# Pairing a minibinder with an exposed strand of a methyltransferase

An exposed β-strand poses a double chemical problem: a binder must replace the water around its backbone with well-aligned hydrogen bonds while accommodating the side chains on either face. In the target, methylated-DNA--[protein]-cysteine S-methyltransferase from Mesoplasma, such a strand carries aromatic rings and lies beside a helix with both polar and nonpolar groups.

Target sequence: MLRTNKKKILYINNFETPLGEMISITDNNYLFFLKFRNQINEIPKFKKFEQGFQTTLKQATTKISLLVEKEIKEYFINPKKIFTIPIFYQGSEFQIQVWNQLLLIKSGMTLSYQELGLKIKKPNAQRAIGNCVGANHFTIIVPCHRVIRSNGQLGGYNGGIERKRWLLDYEKSKEDILQD

Starting minibinder, 69 residues: MKRYNLRIQIRWKLPDGTTVQVNVPLPNLTKEEVKEIKKRLKELAKEADESVKIRLTVFEKTKEEEEEE

Computed backbone of the complex, before any changes:
Amino acid sequence: MLRTNKKKILYINNFETPLGEMISITDNNYLFFLKFRNQINEIPKFKKFEQGFQTTLKQATTKISLLVEKEIKEYFINPKKIFTIPIFYQGSEFQIQVWNQLLLIKSGMTLSYQELGLKIKKPNAQRAIGNCVGANHFTIIVPCHRVIRSNGQLGGYNGGIERKRWLLDYEKSKEDILQD
Amino acid sequence: MKRYNLRIQIRWKLPDGTTVQVNVPLPNLTKEEVKEIKKRLKELAKEADESVKIRLTVFEKTKEEEEEE
């Protein structure tokens, strides 16, 4: 447990999507956390976030939270949306390495956990890689939903396997789809 | 005329050993804008503490991405 006197105020905001309500945590410069609301009720991950950042959360919008809402809603209109949201990662070197590799998976594409391990030159670390993929704080924007098992099964997803399937099917559309 | 998307990644360590990285995307740039950003990042890297790592990833936009505008 960290025992510092550094305190940072971060701002929590919420908005609706076709897959449910999402919660963002931002400051004026970066996105720190984006998840579906029911993911937050799994308390250990949210509590660890507050402890890791030494932060007080206040309900408010920021320039970044408005950008997140806008661009996530645009993603639900066009699955090929390219996000322009600045992101602040904090974690182990290994976690950041995994998350950086996730950012390279294009909409409509997938990787297996095994392939992901090969790309970061850690072929024997599949369980640890799966843990890092599941520890992603940035739903949709860092596309952990695009990682599946080698046999083609979806595996788990913190937002629920039904959301994972929906997102993958949505991203595989051949043309721009202006609904859902 | 080709367009590019960039991603700037700046990584450093906090005193407690935790790693921090900021990812800053810059969309829809011309070749000349990319060249200027590369130059400025090189200058920044010379001023930065050697423990700070700066990475630039350049993505050339495809014809499909250009036509969807």
């Amino acid at each position: 447990m960290l025992r510092t006197n550094k305190k940072k105020i971060l701002y929590i905001n919420n908005f609706e999507t076709p897959l449910g309500e999402m919660i963002s945590i931002t400051d004026n410069n970066y996105l720190f956390f984006l998840k579906f609301r029911n993911q937050i009720n799994e308390i250990p991950k949210f509590k660890k976030f507050e402890q890791g950042f030494q932060t007080t959360l206040k309900q408010a919008t920021t320039k970044i939270s408005l950008l997140v809402e806008k661009e996530i809603k645009e993603y639900f209109i066009n699955p090929k949306k390219i996000f322009t949201i600045p992101i602040f990662y904090q974690g182990s070197e290994f976690q950041i390495q995994v998350w950086n590799q996730l950012l390279l998976i294009k909409s409509g594409m997938t990787l297996s956990y095994q392939e992901l391990g090969l790309k970061i030159k850690k072929p024997n670390a599949q369980r640890a890689i799966g843990n890092c993929v599941g520890a992603n704080h940035f739903t949709i924007i860092v596309p952990c939903h695009r990682v599946i098992r080698s046999n083609g099964q979806l595996g788990g997803y913190n937002g629920g396997i039904e959301r994972k399937r929906w997102l993958l099917d949505y991203e595989k559309s051949k043309e721009d789809i202006l609904q859902d | 005329m080709k367009r590019y998307n960039l991603r700037i990644q700046i990584r450093w360590k906090l005193p407690d050993g935790t790693t921090v990285q900021v990812n800053v995307p810059l969309p829809n740039l011309t070749k000349e804008e990319v060249k200027e950003i590369k130059k400025r990042l090189k200058e920044l890297a010379k001023e930065a503490d050697e423990s700070v790592k700066i990475r630039l990833t350049v993505f050339e936009k495809t014809k499909e991405e250009e036509e969807e505008e």

All structures and outcomes here were computed, with effects on binding predicted from modelled complexes rather than measured.

Initially, binder residues 19, 21 and 23, on its second strand, made backbone hydrogen bonds with target Gly91, Tyr89 and Ile87. Each variant was made from the best design so far, called the parent. Mutated residues always belong to the binder, and their contact partners to the target.

## 1. Pro25Lys and Glu68Leu

Pro25, on the second strand, rested against target Thr84 and Ile85, while Glu68, on the terminal helix, grazed Asn78 and Lys80. The modelled interface deteriorated. Lys25 lay against Ile82 instead, and Leu68 against Lys80. A long, charged residue may suit position 25 poorly, although neither mutation was tested alone.

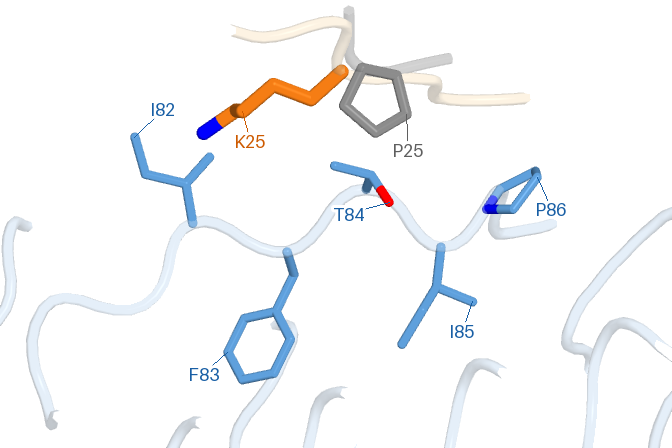
Pro25Lys beside target Ile82, Thr84 and Ile85, with the old side chain gray, the new one orange and target residues blue. These views use one predicted model apiece and draw its polar contacts as dashes; the text counts only contacts that most of the models share.

## 2. Val20Gln and Asn23Val

Val20 touched target Phe88, and Asn23 hydrogen-bonded to Tyr89. The modelled interface improved, making this variant the parent. Gln20 retained Phe88 and added a hydrogen bond to Gln90, while binder Thr18 lost its contacts. Val23 kept the backbone pairing and met Tyr89 and Leu103. Either glutamine's polar reach or valine's nonpolar, strand-favoring shape could explain the gain.

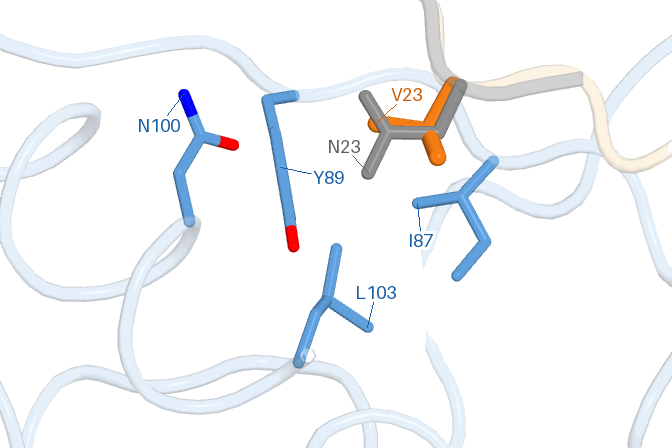
Asn23Val with target Ile87, Tyr89 and Leu103.

## 3. Val22Ile and Glu67Asp

Val22 sat against target Tyr30 and Phe88, and helical Glu67 brushed Asp180. The modelled interface was essentially unchanged, so the parent stayed. Ile22 touched the same rings, and Asp67 had no lasting partner. The aromatic patch apparently tolerated an extra carbon without rewarding it.

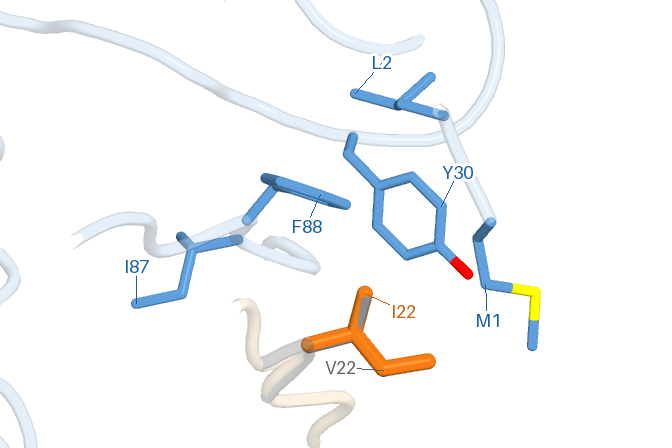
Val22Ile beside target Tyr30 and Phe88.

## 4. Thr19Ala and Glu64Thr

Thr19 leaned on target Ile96, while helical Glu64 skimmed Lys80. The modelled interface held steady, and neither mutation was kept. Both contacts disappeared, but Ala19 preserved the backbone bond to Gly91, which may have mattered more than threonine's modest packing.

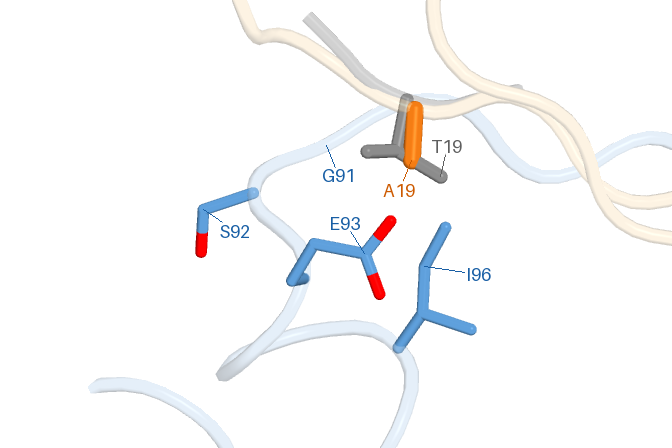
Thr19Ala near target Gly91 and Ile96.

## 5. Leu14Val and Pro15Ala

Leu14, on the first strand, contacted target Arg3, which loop residue Pro15 only grazed. With little change in the modelled interface, the parent remained. Neither replacement held Arg3, and binder Glu68 lost a hydrogen bond to Asn78, suggesting that these peripheral contacts contributed little.

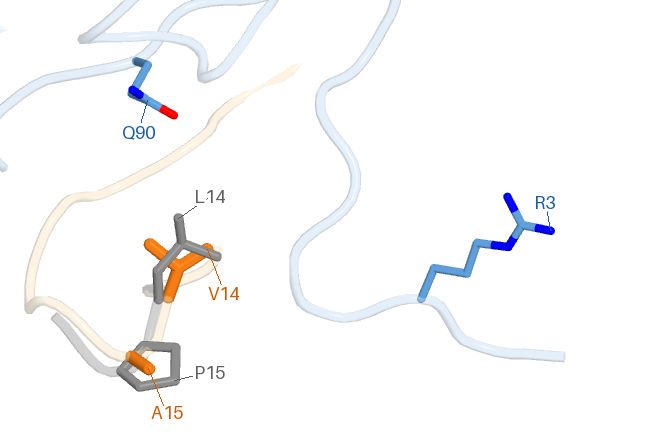
Leu14Val and Pro15Ala with target Arg3 and Gln90.

## 6. Gln21Asn and Glu64Asn

Gln21 lay against target Tyr89 and Ile96 and hydrogen-bonded to Asn100; Glu64 lightly touched Lys80. This pair made the modelled interface deteriorate. Asn21 retained the packing and backbone bond but no longer reached Asn100, and Asn64 had no stable contact. An amide left without its partner beside nonpolar groups may be costly, because it sheds water without compensation.

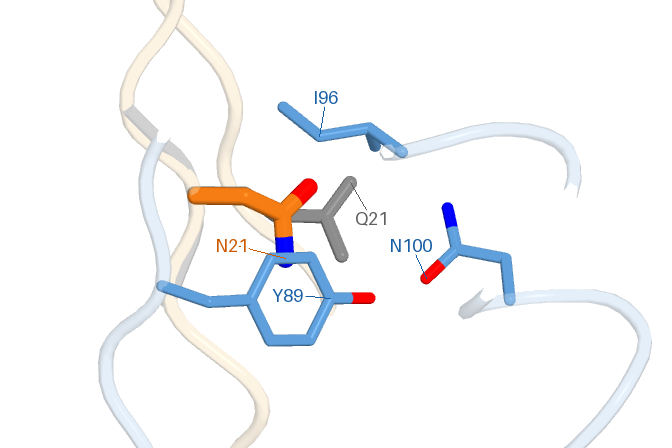
Gln21Asn among target Tyr89, Ile96 and Asn100.

## 7. Glu65Tyr and Glu67Gln

On the terminal helix, Glu65 contacted target Ile82 and Glu67 brushed Asp180. The modelled interface fared about the same, leaving the parent in place. Tyr65 only skimmed Lys80 and Leu178, and Gln67 found no regular partner. The ring probably buried too little surface to help.

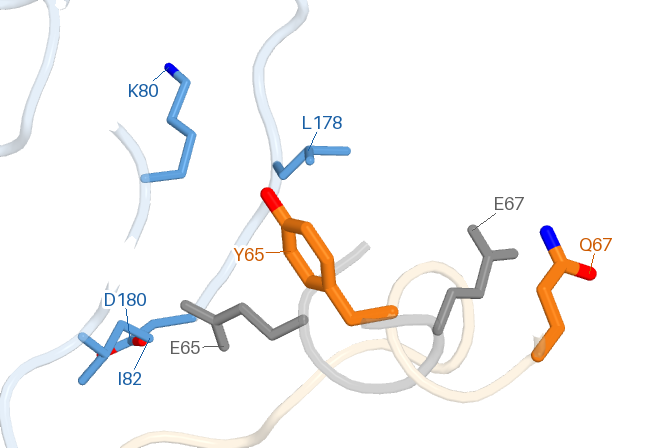
Glu65Tyr and Glu67Gln with target Lys80, Ile82, Leu178 and Asp180.

## 8. Thr19Ile and Pro25Thr

Thr19 touched target Ile96, and Pro25 touched Thr84 and Ile85. The modelled interface improved, and both mutations were carried forward. Ile19 kept its Gly91 bond and Ile96 contact, Thr25 grazed Ile82 through Thr84, and binder Thr18 and Val24 gained packing against Gln90 and Pro86, respectively. Isoleucine may match nonpolar Ile96 better, or removing proline may have let the strand settle.

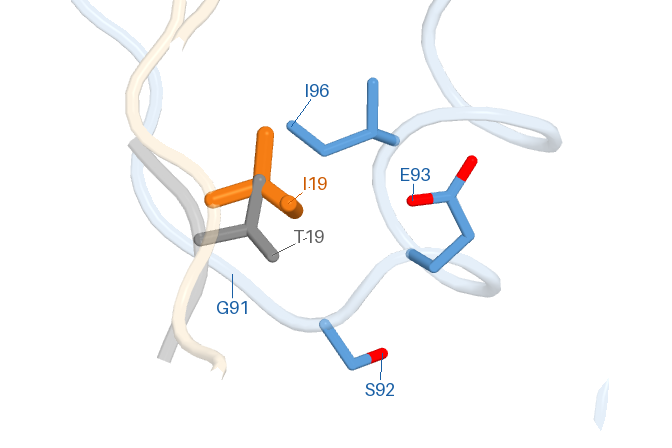
Thr19Ile beside target Gly91, Glu93 and Ile96.

## 9. Arg11Trp and Glu68Met

Arg11, on the first strand, formed a salt bridge with target Glu93, and Glu68 hydrogen-bonded to Asn78. The modelled interface was no better or worse, so the parent stood. Trp11 made no persistent contact, while Met68 still touched Asn78. Binder Lys13 took over the salt bridge, possibly cushioning the loss.

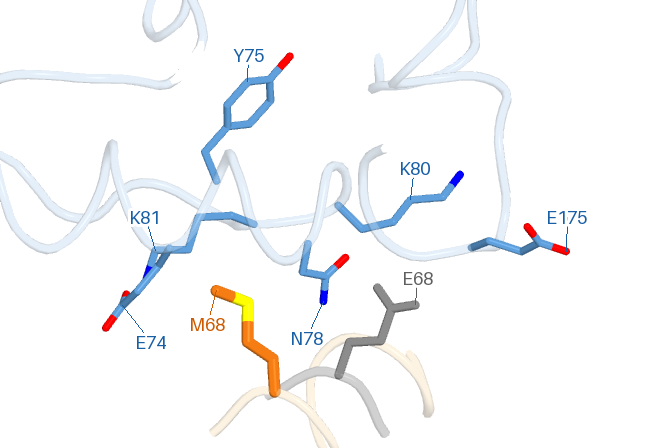
Glu68Met near target Asn78 and Lys80.

## 10. Gln20Arg and Val22Arg

Gln20 contacted target Phe88 and Gln90, while Val22 met Tyr30 and Phe88. Here the modelled interface deteriorated. The arginines kept the same partners, including the Gln90 hydrogen bond, so contacts alone did not explain the result. Partly burying charge on the aromatic patch is one plausible cost.

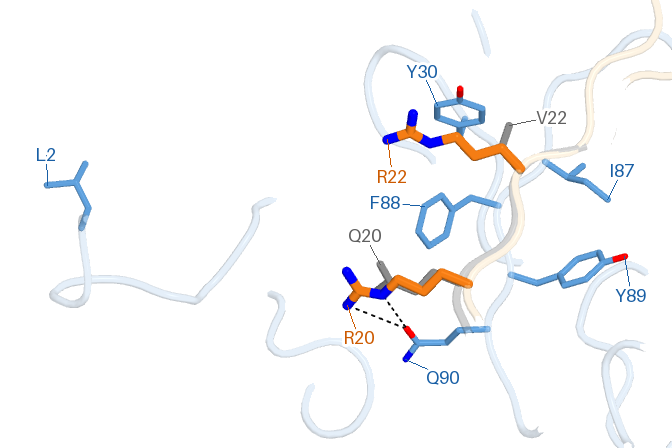
Gln20Arg and Val22Arg with target Tyr30, Phe88 and Gln90.

## 11. Thr18Ile, Gln21Ala and Phe59Glu

Thr18 touched target Gln90 and Gly91, Gln21 contacted Tyr89, Ile96 and Asn100, and third-strand Phe59 grazed Leu104. Together the mutations improved the modelled interface, giving a new parent.

Ile18 retained Gln90, and Glu59 brushed Leu104 and Lys106. Ala21 kept its backbone bond and packing with Tyr89 but gave up Ile96 and Asn100, so that side-chain hydrogen bond was dispensable here. Unlike asparagine, alanine leaves no amide stranded, which may explain the contrast, although either accompanying mutation could have supplied the gain.

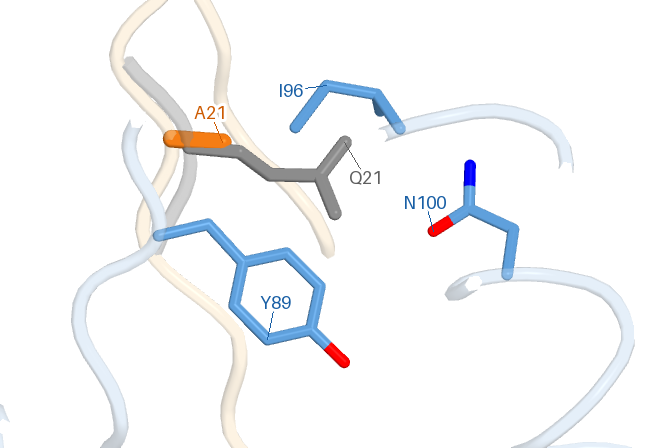
Gln21Ala with target Tyr89, Ile96 and Asn100.

## 12. Gln9Phe, Val22Arg and Asp49Pro

First-strand Gln9 hydrogen-bonded to target Asn100, Val22 touched Tyr30 and Phe88, and loop residue Asp49 had no stable partner. The modelled interface deteriorated. Phe9 met Asn100 without a hydrogen bond, Arg22 stayed against the rings, and Pro49 remained unengaged; binder Val24 lost Pro86. The missing bond, added charge or proline's rigidity could each have contributed.

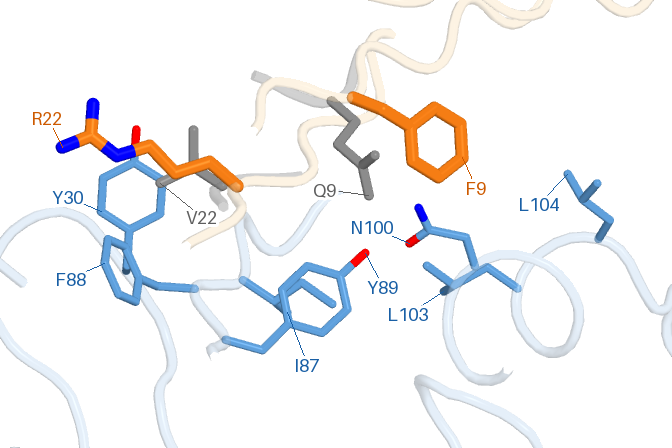
Val22Arg and Gln9Phe near target Tyr30, Phe88 and Asn100.

## 13. Glu59Met, Glu64Lys and Glu65His

Glu59 skimmed target Leu104 and Lys106, Glu64 grazed Leu178, and Glu65 had no consistent contact. The modelled interface stayed level, and the parent was retained. None of the replacements engaged the target steadily, suggesting that these negative charges mattered little.

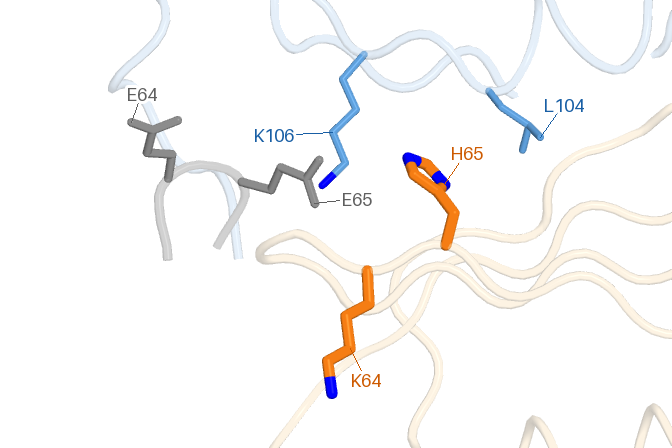
Glu64Lys and Glu65His with target Leu104 and Lys106, the old binder overlaid on the new pose.

## 14. Gln9Phe and Val22Arg

These mutations again replaced the partners of target Asn100 and the Tyr30–Phe88 patch, now leaving binder Asp49 intact. The modelled interface deteriorated, so Asp49Pro was not needed for a decline. Phe9 again lacked the Asn100 hydrogen bond, while Arg22 gained one to Tyr30. That gain apparently could not offset the lost bond, the partly buried charge, or both.

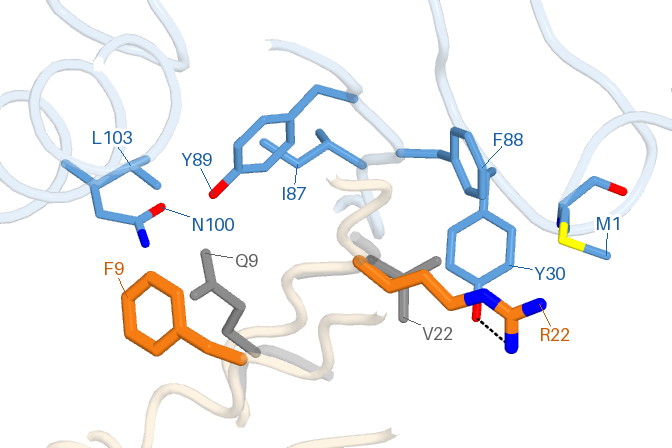
Val22Arg and Gln9Phe beside target Tyr30, Phe88, Tyr89 and Asn100.

## 15. Ile19Leu, Glu67Tyr and Glu68Tyr

Ile19 rested on target Glu93 and Ile96, Glu67 lacked a regular partner, and Glu68 hydrogen-bonded to Asn78. The modelled interface was comparable, and the parent continued. Leu19 reproduced isoleucine's contacts, suggesting that either aliphatic shape fitted. Tyr67 met Leu178 and Tyr68 met Asn78, without net benefit.

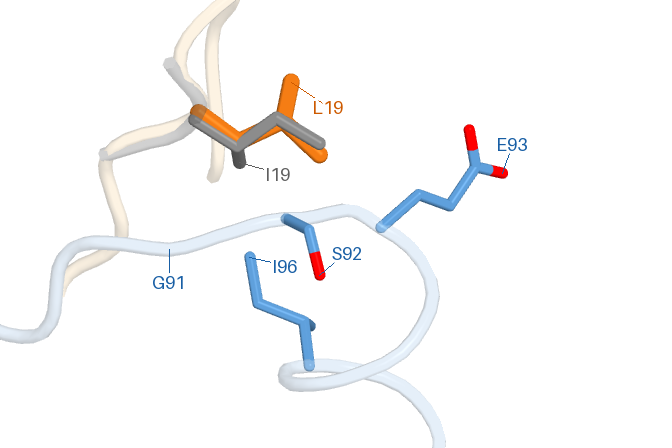
Ile19Leu with target Gly91, Glu93 and Ile96.

## 16. Val52Thr, Glu64Ser and Glu65Leu

Loop residue Val52 and helical Glu65 had no lasting contacts, while Glu64 brushed target Leu178. No clear change in the modelled interface followed, and the mutations were dropped. Thr52 reached Met1, Leu65 reached Leu178, and Ser64 was unengaged. Contacts near the target's chain ends may be too mobile to add much.

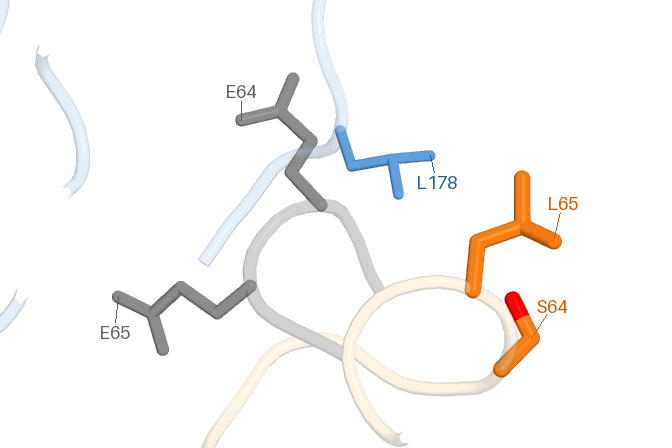
Glu64Ser and Glu65Leu near target Leu178, the old binder overlaid on the new pose.

## 17. Arg7Asn, Val23Pro and Asp49Ser

First-strand Arg7 leaned on target Leu103, Val23 paired with Ile87 and touched Tyr89, and Asp49 had no steady partner. The modelled interface deteriorated sharply. Pro23 still packed against the target but lost the backbone bond to Ile87; Asn7 lost Leu103, and Ser49 stayed unengaged. Proline lacks a backbone NH and fits strands poorly, making it the likeliest cause, though it was not tested alone.

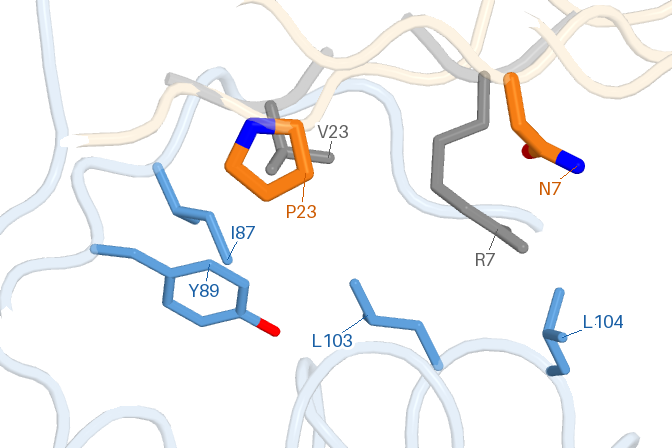
Val23Pro and Arg7Asn with target Ile87, Tyr89 and Leu103.

## 18. Val24Phe, Glu64Asp and Glu68Arg

Val24 touched target Pro86, Glu64 grazed Leu178, and Glu68 hydrogen-bonded to Asn78. The modelled interface remained much as before, and the parent was kept. Phe24 still met only Pro86, while Asp64 and Arg68 had no stable partners. The larger ring seemingly found little more to cover.

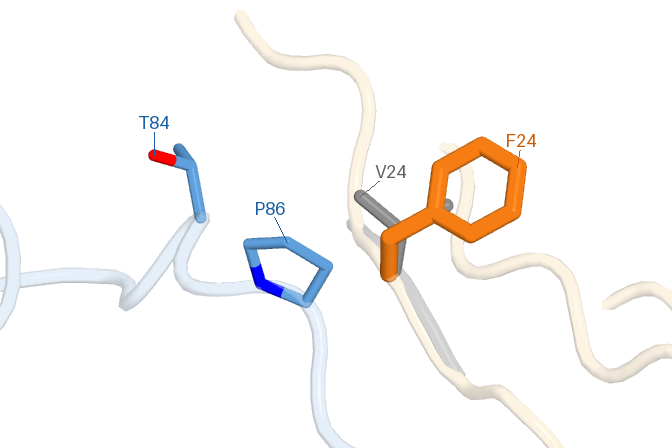
Val24Phe beside target Thr84 and Pro86.

## What this target wants from a binder

Variant 11 was the overall best, carrying Thr18Ile, Thr19Ile, Val20Gln, Gln21Ala, Asn23Val, Pro25Thr and Phe59Glu. Its modelled interface was confidently predicted and greatly improved over the start.

Final sequence: MKRYNLRIQIRWKLPDGIIQAVVVTLPNLTKEEVKEIKKRLKELAKEADESVKIRLTVEEKTKEEEEEE

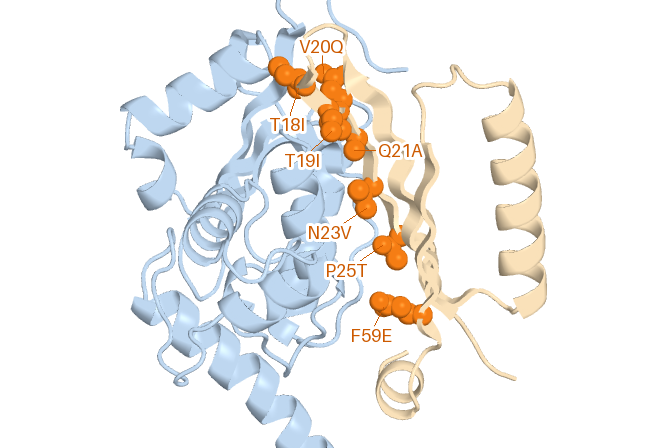
The final complex, with the target pale blue, the binder pale orange and side chains that differ from the start as orange spheres.

The predictions favor a regular binder strand whose positions 19, 21 and 23 pair with target Gly91, Tyr89 and Ile87. The preferred combination has isoleucine or leucine at 19, alanine at 21 and valine at 23. On the opposite face, it has glutamine at 20 reaching target Gln90, and valine or isoleucine at 22 covering Tyr30 and Phe88. Binder Gln9 and Arg7 appear worth retaining against target Asn100 and Leu103.

The predictions disfavor variants with proline at 23 most strongly, and also those with arginine at 22, asparagine at 21, phenylalanine at 9 or lysine at 25. Remodelling the terminal helix offered little. Because the mutations came in groups, these single-residue preferences remain inferences.